# Mutating a minibinder against a Thermotogota nicotinamidase

A lone tryptophan is the bulkiest residue of this site on a nicotinamidase from Thermotogota. The site also includes a loop bearing a proline and a glutamate, a helix with several aliphatic side chains, and a stretch running from leucine and methionine to an arginine. The binder is a helical protein of 66 residues.

Target sequence: MKALLVVDVQNDFFSPEGVLFNSRFAERIPEIIRAIGKAQDEEQYIITTQDWHKSNDPEFRLFPPHCLQNTWGADLLMGLKRSLNGYHRHIRIYKRYFTAFKETKLDDIFKTNRIQEVSVCGVMLNICILYTCEDLFYREIPTTVLMKASEGPSDEVSKWTYDQLKSVFGVTLA

Starting binder sequence: MVEDLSDEELIEAVEEFARLFSRASGRPPPLDEVRERLRGLSRKVLVIYLIFYADFYGGAEARRRR

All structures here are computed, and each change in binding is a prediction drawn from the modelled interface, with nothing measured.

At the start, binder helix 3 lays V45, I48 and F52 along the target helix from A26 to I33. Binder R37 and Y49 hydrogen-bond to the backbone of the target loop from F14 to G18. Each mutant is made from, and compared with, the working design, meaning the best so far.

## 1. V45Y, Y49N, F52W, F56Y

Together, V45Y, Y49N, F52W and F56Y give a large predicted loss. All lie in helix 3, and the mutant cannot be placed reliably on the target. Tryptophan may crowd the space that binder F52 fills among target I29, I33, L77 and G79, while asparagine is probably too short for Y49's hydrogen bond to target F14.

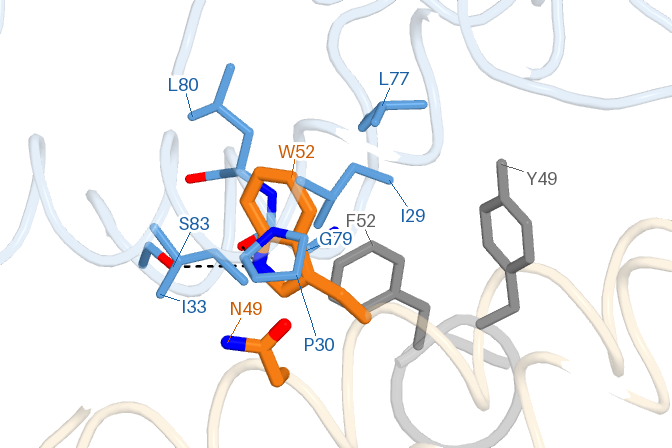
Binder F52W and Y49N near target I29, I33 and L77, with old side chains gray, new ones orange and target residues blue. Each close-up shows one of several predicted models, with close polar atoms joined by dashes; some don't hold up in repeat predictions, and the text doesn't count them.

## 2. L38F, Y49D, I51M, F52Y

With L38F, Y49D, I51M and F52Y, predicted binding is greatly reduced. No dependable complex emerges, so only the old contacts offer clues. Binder L38 and Y49 both rest against target P16, and an aspartate at 49 would bring charge to this nonpolar contact.

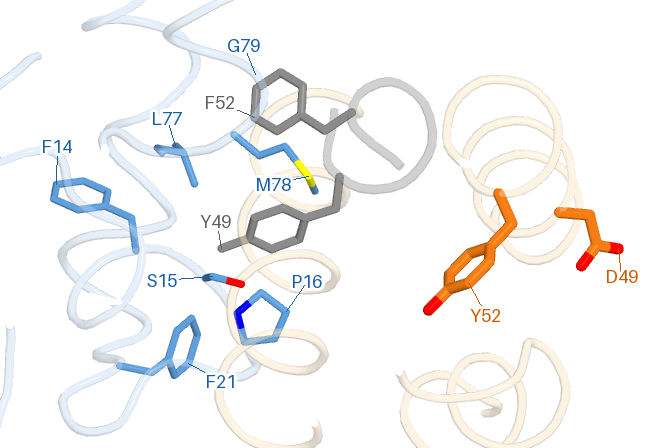
Binder F52Y and Y49D, overlaid on the earlier pose, near target F14, P16 and L77.

## 3. V45I, V47I, Y49V, F52E

The modelled interface deteriorates sharply under V45I, V47I, Y49V and F52E, leaving the binder's position uncertain. Valine cannot supply Y49's side-chain hydrogen bond, and glutamate at binder position 52 would probably pay to shed water beside target I29 and L77. The milder mutations cannot be judged in this company.

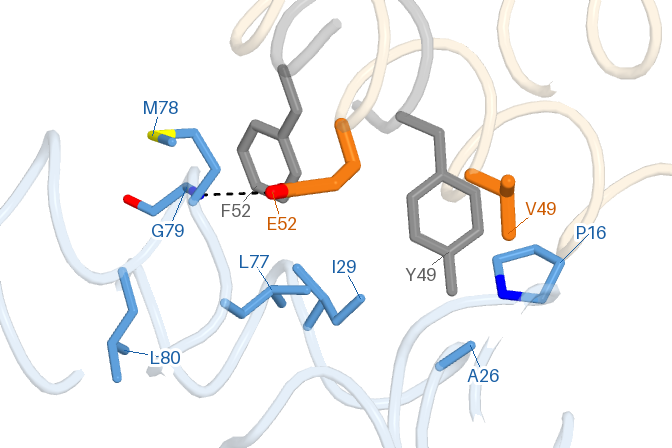
Binder F52E and Y49V beside target P16, I29 and L77.

## 4. S22K, R27W, I48W, Y49F

The set S22K, R27W, I48W and Y49F is computed to be unfavorable. Binder F49 still meets target P16 and I29 and adds S15, but lacks the hydroxyl that bonded to F14. Binder W48 keeps the isoleucine's partners, and W27 reaches target V19, whereas K22 has no stable contact and F52 loses target I33. The missing hydrogen bond is one plausible cost.

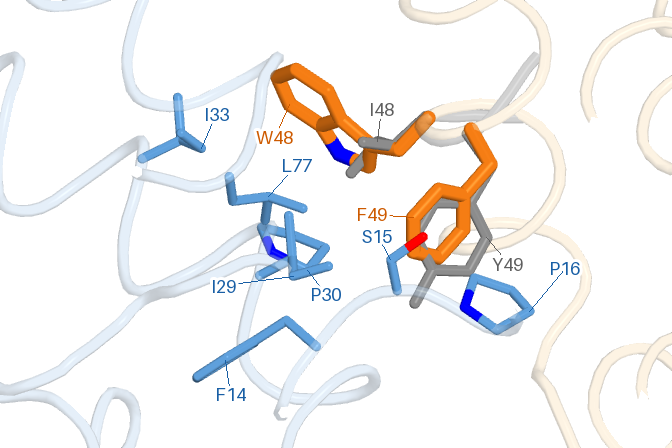
Binder Y49F and I48W with target F14, P16, I29 and I33.

## 5. V34A, R37K, S42G, F56M

A large predicted loss follows V34A, R37K, S42G and F56M, with no trustworthy pose. In the working design, R37 of helix 2 bonds to the backbone of target P16 and G18, and S42 bonds to target E27. Lysine keeps the charge but may not replace arginine's branched array of donors, and glycine removes the serine hydroxyl.

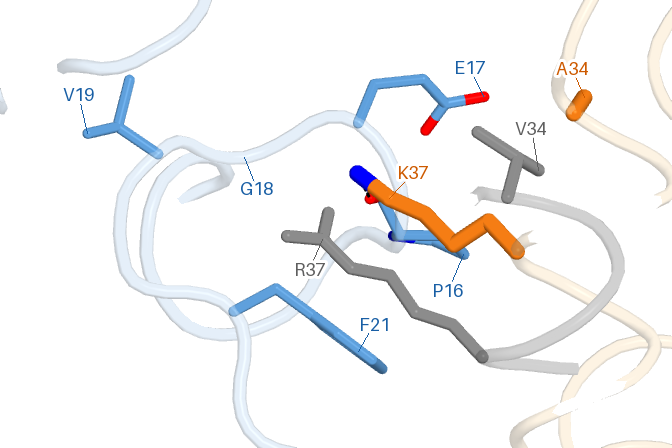
Binder R37K and V34A at target P16, E17 and G18.

## 6. V14I, A24R, V45Q, F52M

The mutant carrying V14I, A24R, V45Q and F52M underperforms badly in silico, and its placement is unresolved. Binder V14 and A24 have no regular target partners, so suspicion falls on helix 3. A polar glutamine may sit poorly where V45 nestles against target A26, E27 and P30.

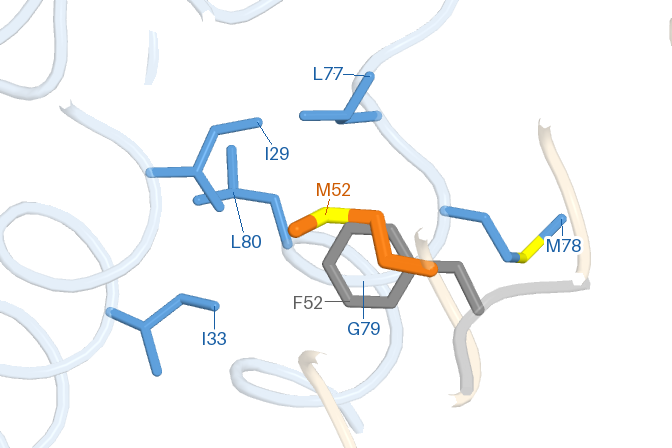
Binder F52M among target I29, I33, L77 and G79.

## 7. L41G, K44F, I48V, F56H

Combining L41G, K44F, I48V and F56H is computed to be strongly unfavorable. The new contacts are uncertain, but lost nonpolar surface is a likely factor. Glycine removes the binder leucine that leans on target F21 and S23, and valine shortens the side chain covering target I29, P30 and I33.

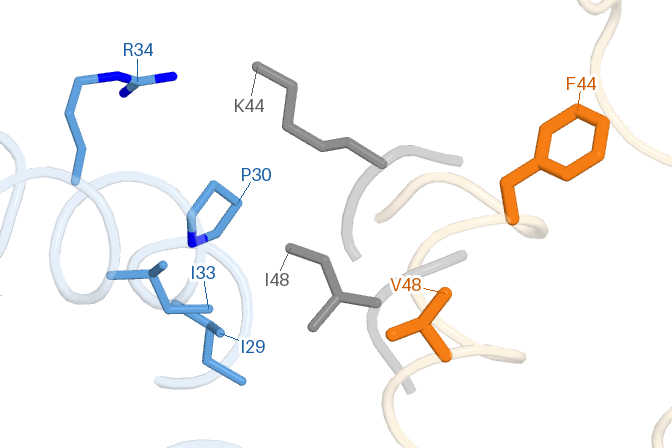
Binder I48V and K44F, superimposed on the earlier pose, near target I29, P30, I33 and R34.

## 8. R37M, L41M, I48M, Y53P

Predicted binding falls steeply with R37M, L41M, I48M and Y53P, and no clear binding mode remains. Methionine cannot make R37's hydrogen bonds to the target loop. Proline forfeits binder Y53's bond to target E17 and, lacking a backbone NH, may distort helix 3.

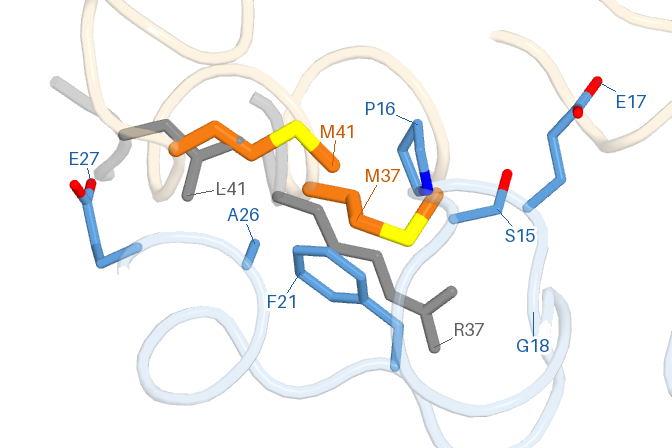
Binder R37M and L41M, laid onto the earlier pose, beside target P16, G18 and F21.

## 9. L38A, K44E, Y49V, R64L

For L38A, K44E, Y49V and R64L, predicted binding is reduced. Binder A38 no longer reaches target P16, while V49 keeps P16 but loses I29 and the bond to F14. Binder I48 also parts from target I29. Binder E44 stays against target P30 and removes a positive charge near target R34, a possible benefit that the losses may mask.

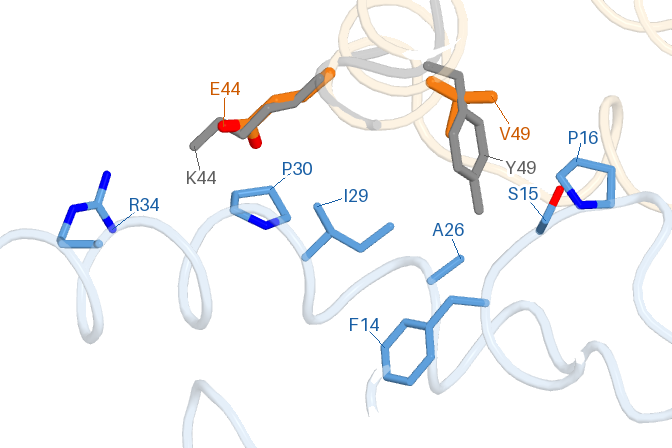
Binder Y49V and K44E with target F14, P16, P30 and R34.

## 10. R27L, R37E, I48F, D55W

Introducing R27L, R37E, I48F and D55W makes the modelled interface deteriorate severely, beyond any reliable placement. Glutamate at binder position 37 cannot donate hydrogen bonds as arginine does, and tryptophan cannot keep D55's salt bridge to target R82. Either could contribute.

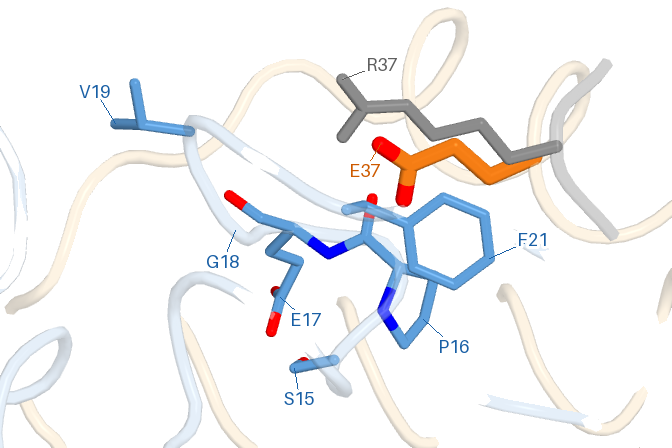
Binder R37E, overlaid on the earlier pose, near target P16, E17 and G18.

## 11. L41Q, I48Y, Y49A, I51Y

The mutations L41Q, I48Y, Y49A and I51Y bring a heavy predicted loss and an ill-defined complex. Alanine strips binder position 49 of both ring and hydroxyl. The new tyrosines are unlikely to compensate, since each step along a helix turns a side chain by about 100 degrees.

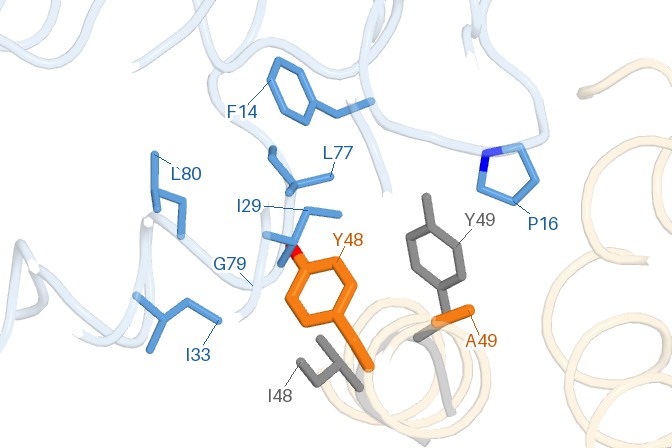
Binder I48Y and Y49A, placed on the earlier pose, with target F14, P16, I29 and I33.

## 12. L20E, F21N, V45I, F52M

Predicted binding is essentially unchanged by L20E, F21N, V45I and F52M. Binder position 21 trades contact with target W72 for a hydrogen bond to E17, while binder S25 takes up W72. Binder I45 keeps valine's partners, and M52 holds target L77 and G79 but releases I29 and I33. Gains and losses may cancel, and the tolerance of F52M suggests that it does not explain mutant 6 alone. The starting sequence remains the working design.

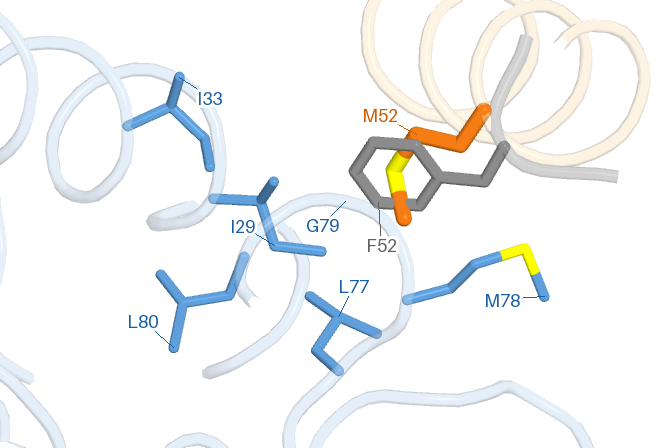
Binder F52M beside target I29, I33, L77 and G79.

## 13. E15A, G40K, V45I, D55E

With E15A, G40K, V45I and D55E, predicted binding is improved, and this mutant becomes the working design. Binder I45 offers a larger nonpolar group to target A26, E27 and P30, and E55 preserves the salt bridge to target R82. Binder K40 only grazes target S23 and E27, though its charge may suit the latter.

Binder A15 makes no lasting contact, but nearby R19 gains a salt bridge to target E17, perhaps helped by the removal of a competing glutamate. Meanwhile, binder F21 leaves target W72, and binder V34 and R37 lose their packing against target P16. No single mutation can be credited.

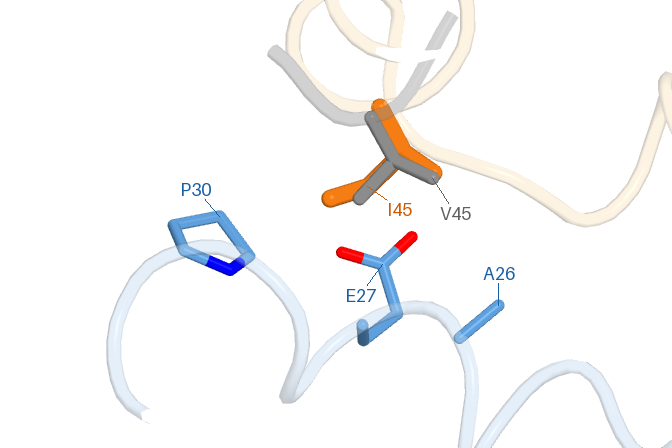
Binder V45I against target A26, E27 and P30.

## 14. S22A, A24R, P29V, Y49V

Adding S22A, A24R, P29V and Y49V is computed to be highly unfavorable, and the pose becomes unreliable. In the working design, S22 hydrogen-bonds to target E17, P29 touches the same residue, and A24 meets target W72. Removing the hydroxyls of binder S22 and Y49 together probably loosens the hold on the target loop.

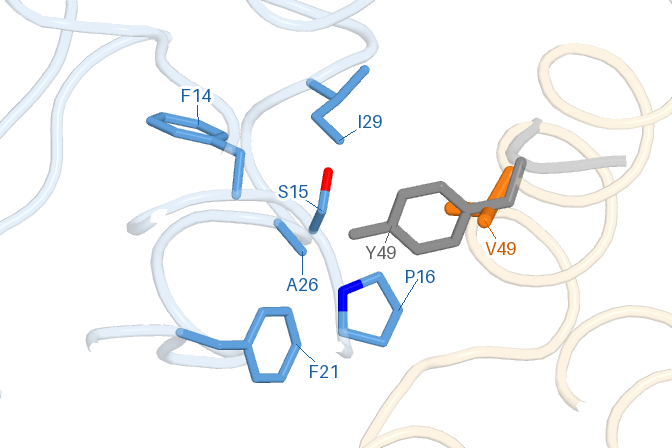
Binder Y49V near target F14, P16 and I29.

## 15. V34I, K40E, L41F, F52L

The mutant with V34I, K40E, L41F and F52L underperforms by a wide margin in silico. Without a credible pose, the reasons are tentative. Binder E40 may repel target E27, F41 may be too bulky beside target F21 and S23, and L52 may underfill the space by target I29 and L77.

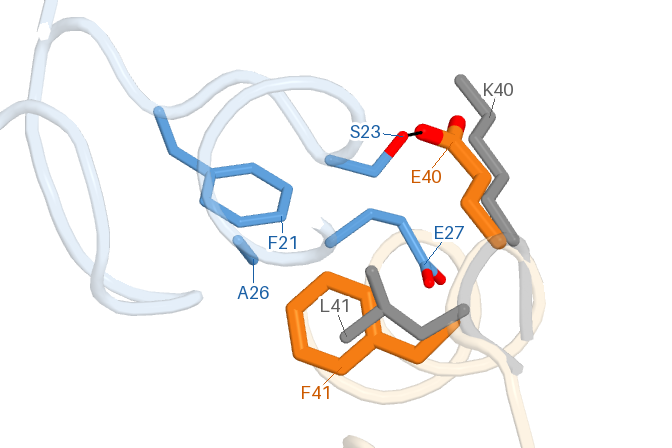
Binder L41F and K40E beside target F21, S23 and E27.

## 16. F21N, S25H, K44E, F56E

Together, F21N, S25H, K44E and F56E give a predicted gain and are carried forward. In helix 1, N21 exchanges contact with target M78 for a hydrogen bond to E17, and H25 settles against target W72. In helix 3, E44 still touches target P30 and may better suit nearby target R34, while E56 retains target M78.

Binder F52 also gains target M78, and Y53 recovers its bond to target E17 as binder R19 and S22 lose theirs. F21N and K44E appeared earlier in mutants that brought no gain, so the credit belongs to the combination.

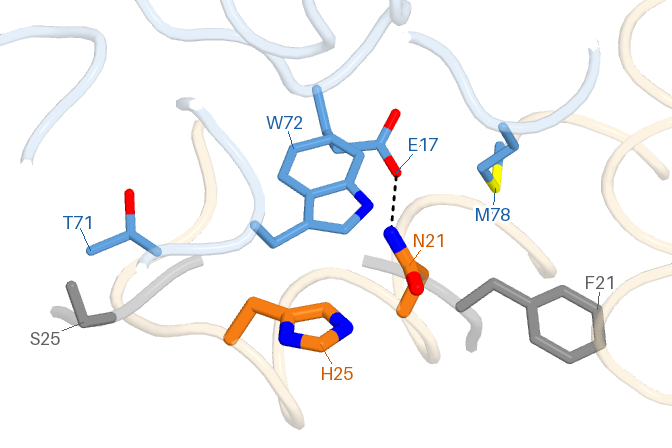
Binder F21N and S25H with target E17, T71, W72 and M78.

## The resulting design

Mutant 16 is the best overall and far outperforms the start in silico. It carries E15A, G40K, V45I and D55E from mutant 13, plus F21N, S25H, K44E and F56E.

Final binder sequence: MVEDLSDEELIEAVAEFARLNSRAHGRPPPLDEVRERLRKLSREILVIYLIFYAEEYGGAEARRRR

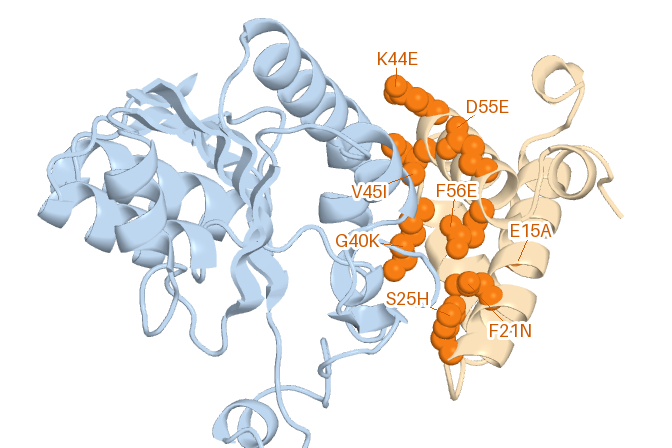
The final complex, with the target pale blue, the binder pale orange and side chains that differ from the start as orange spheres.

## What the predictions favor

Because mutations always come in groups, preferences at single positions are inferences. At the target loop, the predictions favor hydrogen-bond donors that reach its backbone: binder Y49 for target F14, and binder R37 for target P16 and G18. Every mutant replacing either shows a predicted loss, even with phenylalanine or lysine. Target E17 takes polar partners, here binder N21 and Y53.

Nonpolar surfaces favor closely fitted side chains: binder L41 by target F21, I45 and I48 around target P30, and F52 between target I29 and L77. Methionine at binder position 52 is tolerated in one combination. Around this core, the favored design places H25 on target W72, S42 at target E27, and acidic residues at 44 and 55, by target P30 and R82. Binder position 56 need not be aromatic.

The predictions argue against removing the donors at binder positions 37 and 49, replacing L41, putting aromatic rings at 45 or 48, introducing charge at 49 or 52, or placing proline within helix 3.